Mutants of a minibinder against an ECF sigma-24 factor

A methionine projects from a helix at this binding site, offering a nonpolar patch on a surface rich in arginine. It belongs to the target, an ECF subfamily RNA polymerase sigma-24 factor from Sphingomonadaceae. The binder is a minibinder of 94 residues. All structures and effects on binding here are computed, and none is measured.

Target sequence: MTRRWPIPRLAFSRRRPAREEAGHDEDRVHRLILPHLDAAWTYARYLTRDAALAEDIVQDAFLRAFRAQASCHGDGKAWLMAIVRNCWHDWLRAHRRVETAAILTDPVDENTPESLLERQGETDRLRAVLGDLPEPFRETLVLRELEEMSYREIAEVTGAPIGTVMSRLARGREMLAKLMLESEEPDEREAMQR

Starting binder sequence: MELIFEPIEGYEIDTEVIEDEDGNVETIYVHINANKKVPEEEFEEVKEEISKALKERGFEEIADWVQKFDPSEEEDGEDDKDKEFRSIIFKPVR

Co-folded model of the target and the binder:
Amino acid sequence: MTRRWPIPRLAFSRRRPAREEAGHDEDRVHRLILPHLDAAWTYARYLTRDAALAEDIVQDAFLRAFRAQASCHGDGKAWLMAIVRNCWHDWLRAHRRVETAAILTDPVDENTPESLLERQGETDRLRAVLGDLPEPFRETLVLRELEEMSYREIAEVTGAPIGTVMSRLARGREMLAKLMLESEEPDEREAMQR
Amino acid sequence: MELIFEPIEGYEIDTEVIEDEDGNVETIYVHINANKKVPEEEFEEVKEEISKALKERGFEEIADWVQKFDPSEEEDGEDDKDKEFRSIIFKPVR
């Protein structure tokens, strides 16, 4: 399975370099936003648990970040992740209102079996298990374990107190370990028991 | 559902409401963040107030624990190494 990174034509500079007159804006985009798009996509993927929706969220987040890049006063990673999170929560708020009216009209997503066919190897199993966690634990684990952000950075992204971040990590790790153990063959675990 | 506790001097209380697919409350987590070391008796008083309020709303405490800070996982974890955080888990009665 290739890691098909969704490339918004605005976000990826590998296709067509930006216009020559925007050198200073290009420098900030290259420094603040582009280096973190893989992380943003990973985070959005685990927030939404839907690859197509994650692409929409990242595109929206990139456009917001691009327009607000002069306001960034620090490391672009936590800043971009916070924007991704805000986009997702805006979507949830709109979806919750639409869900009240649209439960009867919301078309089922393409009920395609490729999600079943993409469950392969340990990477897909980890992704599935993480997806089973409630969002606060899932997002915090992703930011810490996959994106290697500090507790304070995660607190800034999520708006949670640092003690809450630590508690989410501790419980999330316990939930994850329990679920990973339940998804492995018991004979392997019993052989290691002594 | 909105669940907000009045601020208590010396504690930051953060609640998380986890809903199932139908929007029903499945689990409530209450995190108690103290900025300094607090006697166990004082934590028990705060915990009892929270539990009483949630019991009146149809929730029962399932578990609690003390979250230990692990300074090896943070660059400047020395600033927080003496802090303790508590979490309480509630589920609907039944």
């Amino acid at each position: 399975m290739t890691r098909r990174w969704p490339i918004p034509r605005l976000a990826f500079s590998r296709r067509r370099p930006a216009r020559e007159e925007a050198g200073h804006d290009e420098d900030r985009v290259h420094r603040l936003i582009l280096p973190h798009l893989d992380a943003a996509w990973t985070y959005a993927r685990y927030l939404t648990r839907d690859a197509a929706l994650a692409e929409d969220i990242v595109q929206d987040a990139f456009l917001r970040a691009f327009r607000a890049q002069a306001s960034c006063h620090g490391d672009g990673k936590a800043w971009l992740m916070a924007i991704v999170r805000n986009c997702w929560h805006d979507w949830l708020r709109a979806h919750r209102r639409v869900e009240t009216a649209a439960i009867l009209t919301d078309p089922v997503d393409e009920n395609t079996p490729e999600s079943l066919l993409e469950r392969q190897g340990e990477t897909d199993r980890l992704r599935a298990v993480l997806g089973d966690l409630p969002e606060p634990f899932r997002e915090t684990l992703v930011l810490r374990e996959l994106e290697e952000m500090s507790y304070r950075e995660i607190a800034e992204v999520t708006g949670a107190p640092i003690g809450t971040v630590m508690s989410r990590l501790a419980r999330g790790r316990e939930m994850l370990a329990k679920l990973m153990l339940e998804s492995e063959e018991p004979d392997e675990r019993e052989a290691m028991q002594r | 559902m909105e669940l907000i506790f009045e601020p208590i001097e010396g504690y930051e209380i953060d609640t998380e409401v986890i809903e199932d697919e139908d929007g029903n409350v499945e689990t409530i987590y209450v995190h108690i963040n103290a900025n300094k070391k607090v006697p166990e008796e004082e934590f028990e008083e705060v915990k009892e107030e929270i539990s009483k309020a949630l019991k009146e709303r149809g929730f029962e405490e399932i578990a609690d624990w003390v979250q230990k800070f692990d300074p090896s996982e943070e660059e400047d974890g020395e600033d927080d190494k003496d802090k303790e955080f508590r979490s309480i888990i509630f589920k609907p009665v039944r």

The binder meets the target with its strands, a loop and a helix. Residues numbered above 94 are always the target's, and the others named here are the binder's. Each mutant is built on the running best, initially the starting design.

The first mutant is I18K. Binder Ile18, on the first strand, rests against target Pro134 in a loop. Predicted binding after I18K is worse than that of the running best. The mutant cannot be placed reliably on the target, so the lysine's contacts are unknown. A proline ring probably suits a compact hydrocarbon neighbour better than a flexible, charged one. Ile18 stays.

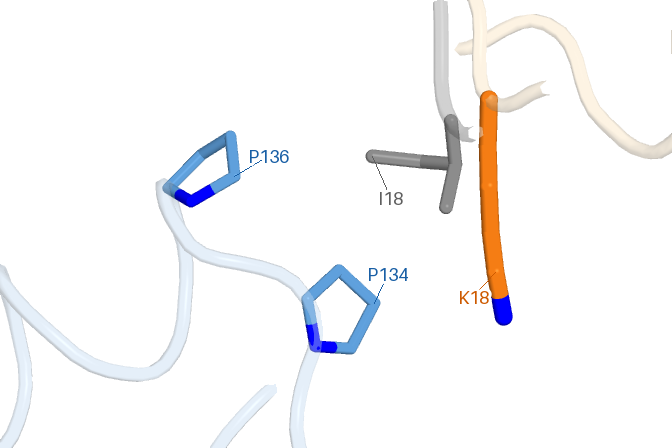
I18K beside target Pro134 and Pro136, with the old side chain in gray, the new one in orange and target residues in blue. Throughout, dashed lines are the polar contacts of just the one model drawn; the text goes by what most predictions agree on, which may be fewer bonds.

E16F changes a glutamate on the same strand that touches target Pro136 and forms a salt bridge with Arg168. In modelled binding, the E16F mutant underperforms the running best by a wide margin. No dependable arrangement of the complex emerges. Phenylalanine removes the charge that pairs with Arg168 and adds a bulky ring, and either could be responsible. The mutation is dropped.

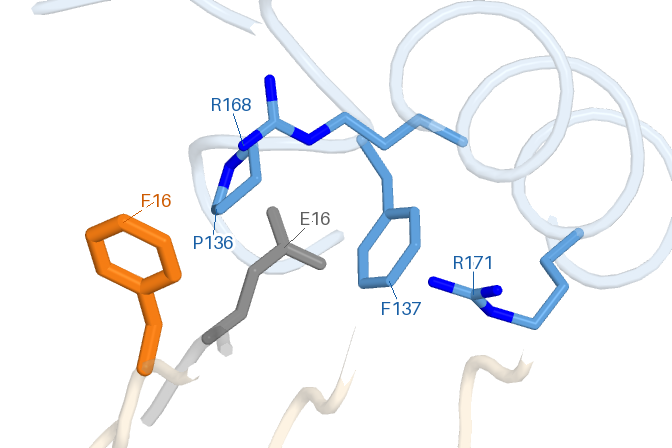
E16F laid onto the earlier design's pose, with target Pro136, Phe137, Arg168 and Arg171.

E19D shortens binder Glu19, a first-strand residue with no lasting contact with the target. According to the structural model, E19D leaves binding essentially unaffected. Asp19 also finds no regular partner, which probably explains the tolerance. Elsewhere, binder Glu73 switches its salt bridge from target Arg173 to Arg144 and leans on Tyr151, while binder Phe69 leaves that tyrosine. The running best keeps Glu19.

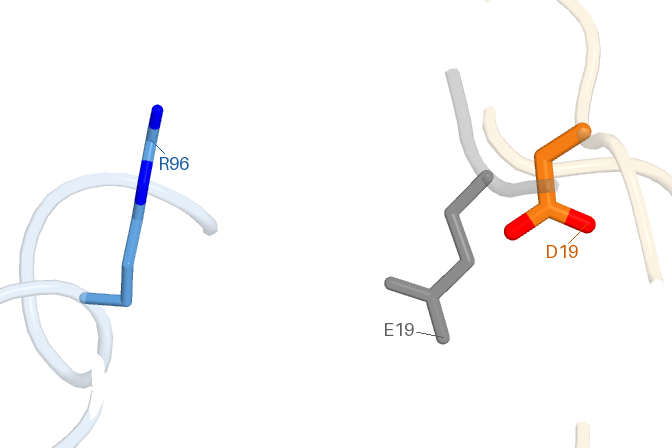
E19D, shown with target Arg96.

E16D takes one methylene out of the glutamate that meets target Pro136 and Arg168, preserving its charge. Grafting E16D onto the running best greatly improves its predicted grip on the target. Asp16 has the same partners as before, and binder Glu73 loses its salt bridge to Arg173, so the contacts alone do not explain the gain. One possibility is that the shorter, less flexible acid gives up less freedom when it pairs with Arg168. E16D is carried forward.

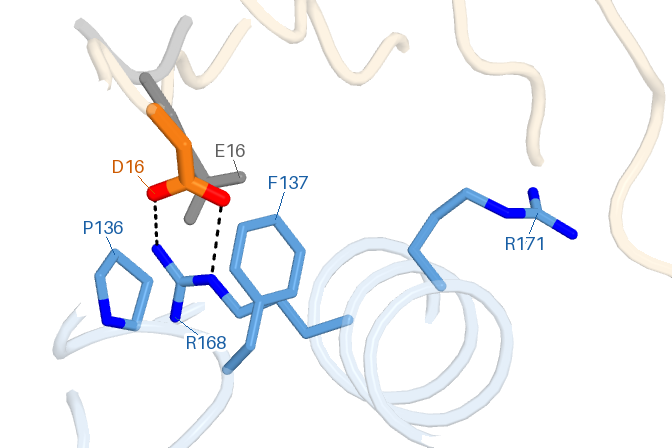
E16D among target Pro136, Phe137, Arg168 and Arg171.

E74L lies in the binder's loop, where Glu74 forms a salt bridge with target Arg144, lies against Ser150 and Tyr151, and hydrogen bonds to the Tyr151 backbone. E74L is predicted to render the binder far less potent at binding the target. Its bound position is too uncertain to read contacts from. A leucine side chain can supply neither the charge pair nor the hydrogen bond, so the loss of polar anchoring is a likely cause. Glu74 stays.

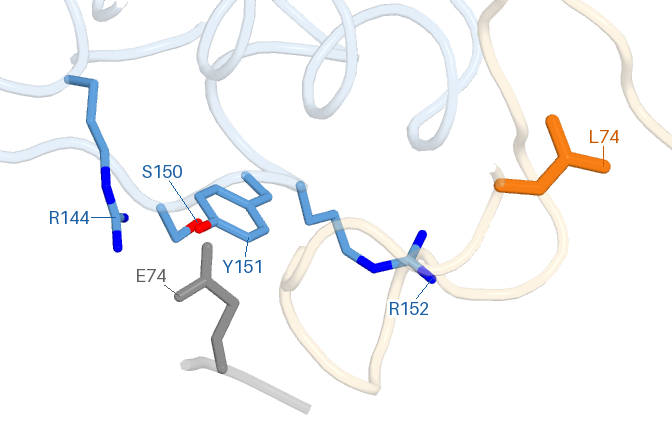
E74L laid onto the earlier design's pose, with target Arg144, Ser150, Tyr151 and Arg152.

E12R reverses the charge of binder Glu12, which sits on the first strand against target Pro161. Computed binding after E12R is far worse than that of the running best. Arg12 still touches Pro161 and adds a hydrogen bond to the backbone of Gly159, but the binder shifts, parting Trp65 from target Arg171 and Phe69 from Met166. The local bond seems a poor exchange for that packing, and added positive charge may be unwelcome on so basic a surface. The mutant is set aside.

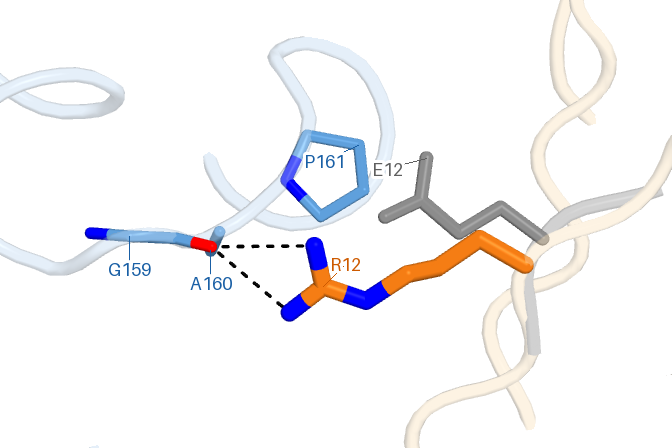
E12R next to target Gly159, Ala160 and Pro161.

D14L replaces a first-strand aspartate that lies against target Thr164. According to the structural model, D14L sharply decreases binding. The prediction offers no trustworthy placement for this mutant. Asp14 hydrogen bonds to Thr164 in the starting design, which suggests that a small polar group fits beside this hydroxyl better than a larger, greasy one. Asp14 is retained.

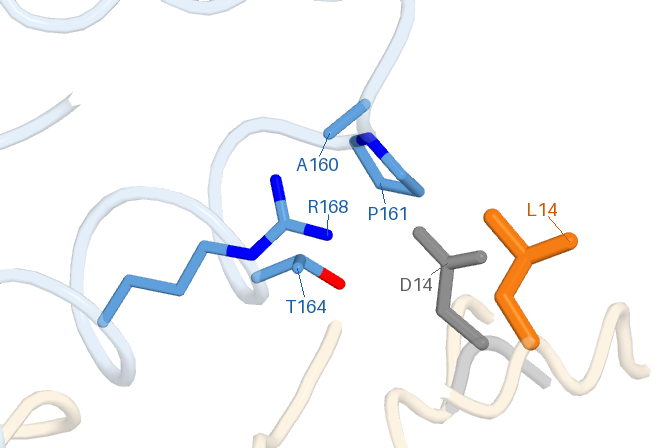
D14L laid onto the earlier design's pose, with target Ala160, Pro161, Thr164 and Arg168.

D16W puts tryptophan in place of the aspartate that contacts target Pro136 and pairs with Arg168. The D16W mutant's predicted binding falls far short of the running best. As with phenylalanine here, the complex has no well-defined geometry. Both aromatic mutants point to a preference for an acid facing Arg168, although neither separates lost charge from added bulk. Asp16 stays.

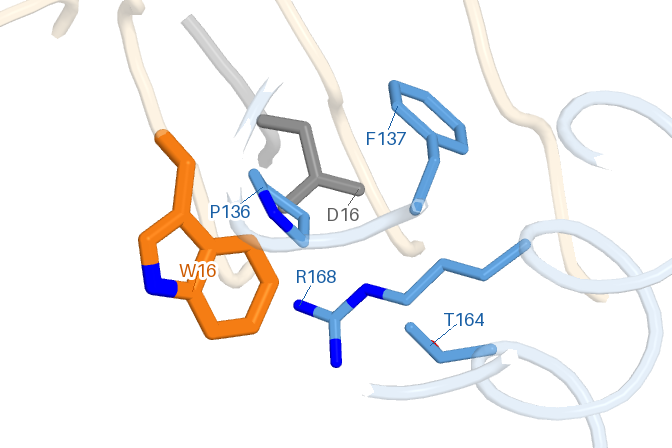
D16W laid onto the earlier design's pose, with target Pro136, Phe137, Thr164 and Arg168.

E74D shortens the loop glutamate that reaches target Arg144, Ser150 and Tyr151. Grafting E74D onto the running best leaves its modelled grip about the same. Asp74 gives up the Arg144 salt bridge but still nestles against Ser150 and Tyr151 and bonds to the Tyr151 backbone. Read alongside E74L, this suggests that the backbone hydrogen bond matters more than the salt bridge. Tyr151 lies at the start of a helix, where exposed amide groups commonly welcome a carboxylate. The running best keeps Glu74.

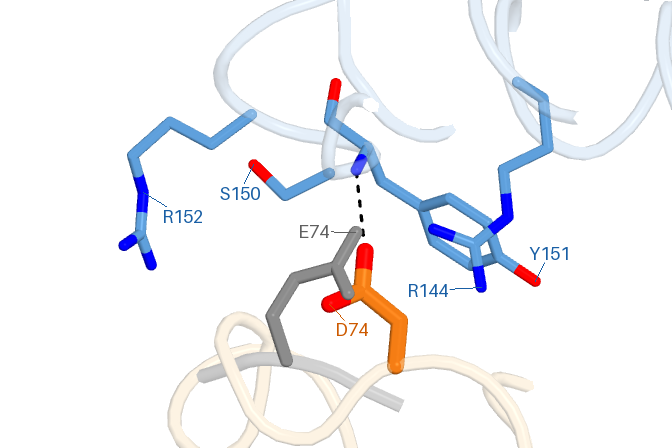
E74D with target Arg144, Ser150, Tyr151 and Arg152.

Q67H alters the third strand, where binder Gln67 lies across target Met166 and Ser167. In the prediction, Q67H makes the binder neither much more nor much less potent at binding. His67 covers the same residues, while binder Glu73 regains its salt bridge to Arg173 and Ile18 loses a contact with Phe137. Histidine and glutamine are both polar and similar in reach, so they probably fill this space equally well. Gln67 remains.

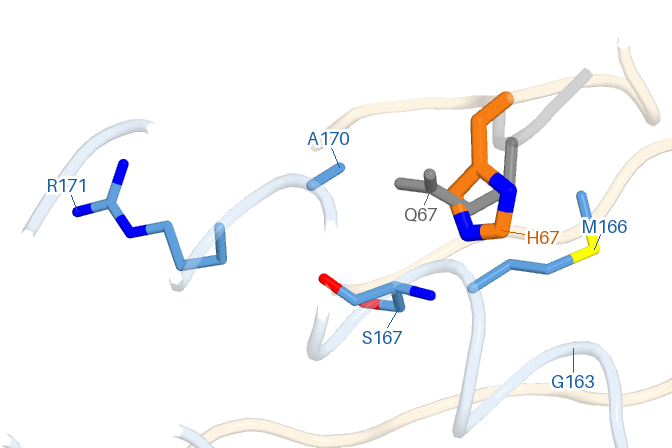
Q67H facing target Gly163, Met166, Ser167, Ala170 and Arg171.

H31Y exchanges rings on the second strand, where binder His31 touches target Thr164 and hydrogen bonds to Ser167. Predicted binding after H31Y is better than that of the running best. Tyr31 lacks the hydrogen bond but presses against both Thr164 and Ser167. Its larger ring may cover these small side chains more fully, outweighing a polar bond for which water also competes. H31Y joins E16D in the running best.

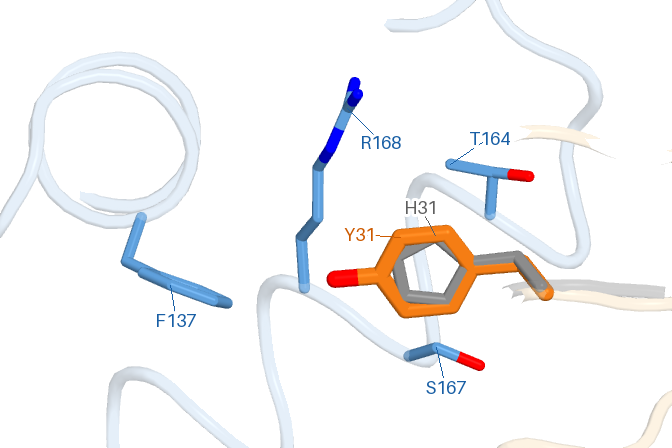
H31Y with target Phe137, Thr164, Ser167 and Arg168.

Y29R changes a nearby second-strand tyrosine that sits against target Phe137, Arg171 and Met175. In computed binding, the Y29R mutant underperforms the running best. Arg29 keeps Phe137 and Arg171 as neighbours but loses Met175, and it brings its positive charge close to that of Arg171. Binder Trp65 also leaves Arg171. Repulsion and reduced nonpolar packing probably outweigh a new hydrogen bond from binder Asn33 to the Gly163 backbone and a contact between Gln67 and Met166. Tyr29 stays.

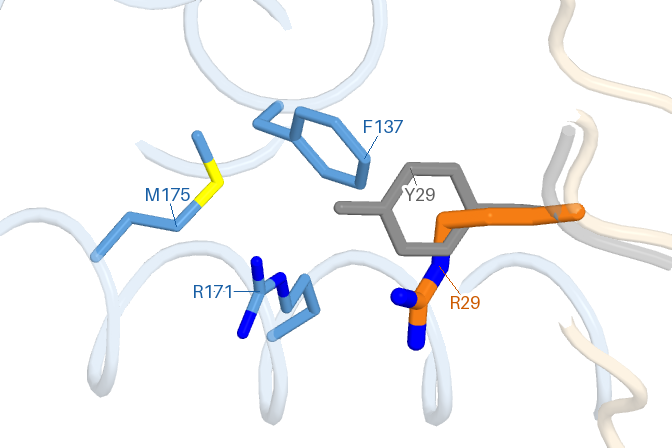
Y29R beside target Phe137, Arg171 and Met175.

Y29T puts a small, neutral side chain in place of the same ring against target Phe137, Arg171 and Met175. According to the structural model, Y29T decreases binding. Thr29 only grazes Arg171. Binder Ile18 picks up Pro136 and Ile89 picks up Arg171, while Asp14 loses its hydrogen bond to Thr164. Since threonine carries no charge, the two mutants together suggest that the tyrosine's broad packing surface is valuable in itself. The mutation is not kept.

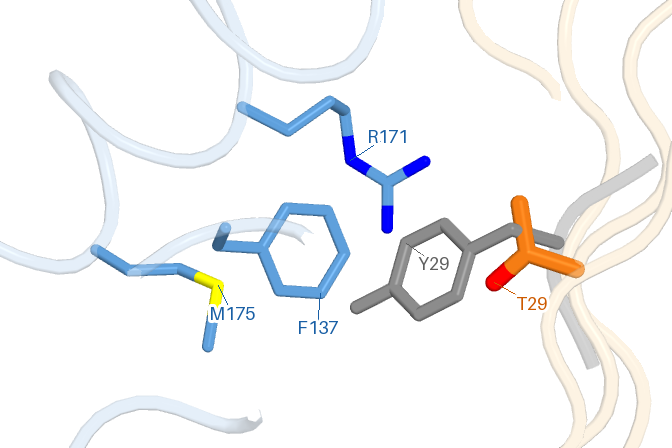
Y29T beside target Phe137, Arg171 and Met175.

D80L is on the binder's second helix, where Asp80 forms a salt bridge with target Arg152. Grafting D80L onto the running best improves its predicted grip. Leu80 settles against target Ile162 instead. Binder Gln67 gains contact with Met166 and Glu73 pairs with Arg173, while Asp14 loses touch with Pro161. Burying leucine against isoleucine is plausibly worth more than a salt bridge that may be exposed to water. The running best now carries E16D/H31Y/D80L.

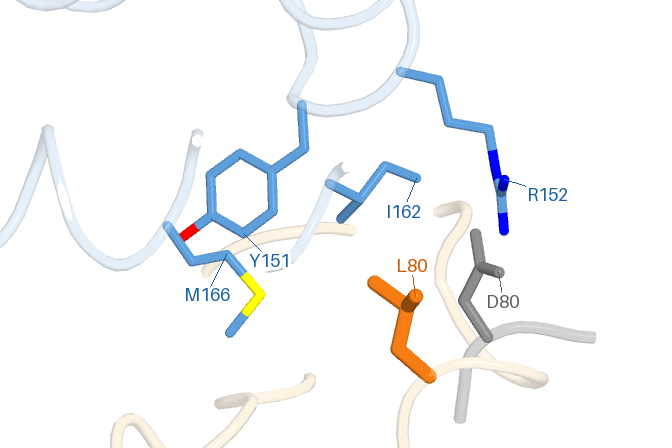
D80L with target Tyr151, Arg152, Ile162 and Met166.

E74F places an aromatic ring where the loop glutamate engages target Arg144, Ser150 and Tyr151, including the tyrosine's backbone. E74F is expected to render the binder far less potent at binding. Phe74 finds no stable partner and the binder moves, with Gln67 leaving Met166 and Phe69 leaving both Tyr151 and Met166. With aspartate tolerated and both nonpolar replacements costly, an acid here appears to hold the loop and its neighbouring packing in place. Glu74 is retained.

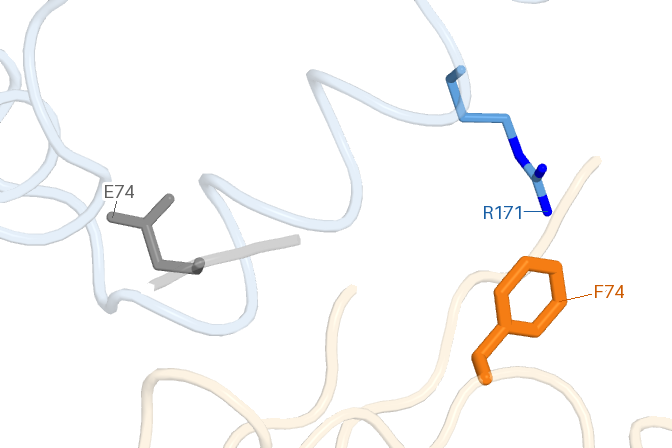
E74F, with the old binder laid onto the new pose and target Arg171 drawn.

F85T replaces a fourth-strand phenylalanine that lies over target Gly163 and Met166. Modelled binding after F85T is on par with that of the running best. Thr85 no longer reaches Met166, but it stays against Gly163 and hydrogen bonds to its backbone, and binder Gln67 gains contact with Ser167. Glycine leaves the helix backbone accessible, so a polar bond may make up for the lost ring. Phe85 remains.

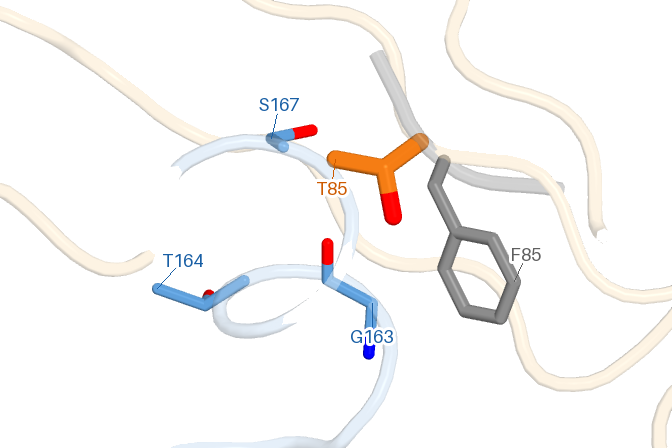
F85T, with the old binder laid onto the new pose and target Gly163, Thr164 and Ser167 drawn.

D16E restores the original glutamate where Asp16 meets target Pro136 and Arg168, now with Tyr31 and Leu80 present. The D16E mutant underperforms the running best in predicted binding. Glu16 keeps the proline contact and the salt bridge, and binder Ile89 gains contact with Arg171, so again the contacts do not account for the difference. The preference for the shorter acid holds in both backgrounds, perhaps because of its fit or lower flexibility. Asp16 stays.

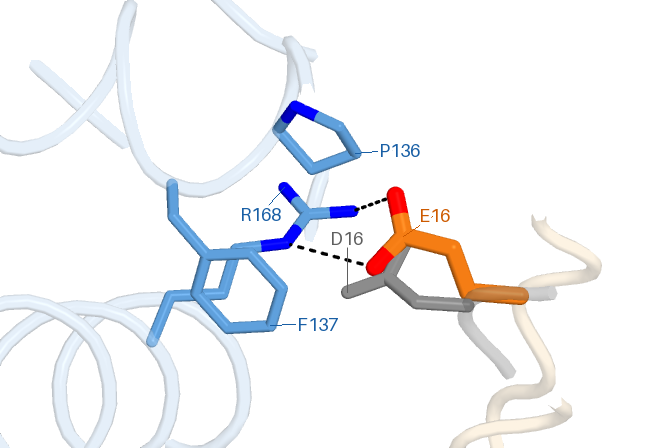
D16E with target Pro136, Phe137 and Arg168.

The best design overall is E16D/H31Y/D80L. Its predicted binding is far better than that of the starting design, and its interface is modelled with confidence.

Final binder sequence: MELIFEPIEGYEIDTDVIEDEDGNVETIYVYINANKKVPEEEFEEVKEEISKALKERGFEEIADWVQKFDPSEEEDGEDLKDKEFRSIIFKPVR

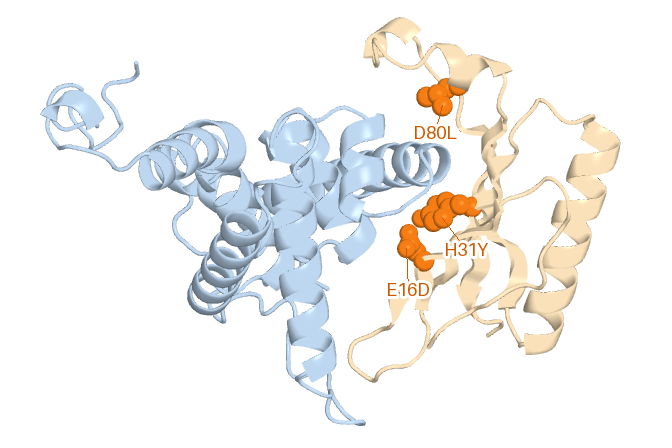
The whole final complex, with the target in pale blue, the binder in pale orange and the side chains that differ from the start as orange spheres.

Against this target, the predictions favor well-placed acids alongside nonpolar packing. Binder position 16 does best with aspartate facing target Arg168, ahead of glutamate and far ahead of aromatic rings. Position 14 favors aspartate over leucine beside Thr164. Position 74 accepts either acid, each able to hydrogen bond to the Tyr151 backbone. For packing, the predictions favor isoleucine at 18 against Pro134, tyrosine at 29 against Phe137 and Met175, tyrosine at 31 over Thr164 and Ser167, and leucine at 80 against Ile162, even at the cost of that position's salt bridge.

There is latitude at binder position 19 for either acid, at 67 for glutamine or histidine, and at 85 for phenylalanine or threonine. The predictions argue against positive charge at 12, 18 or 29, against a small side chain at 29, and strongly against hydrophobic replacements for the acids at 14, 16 and 74.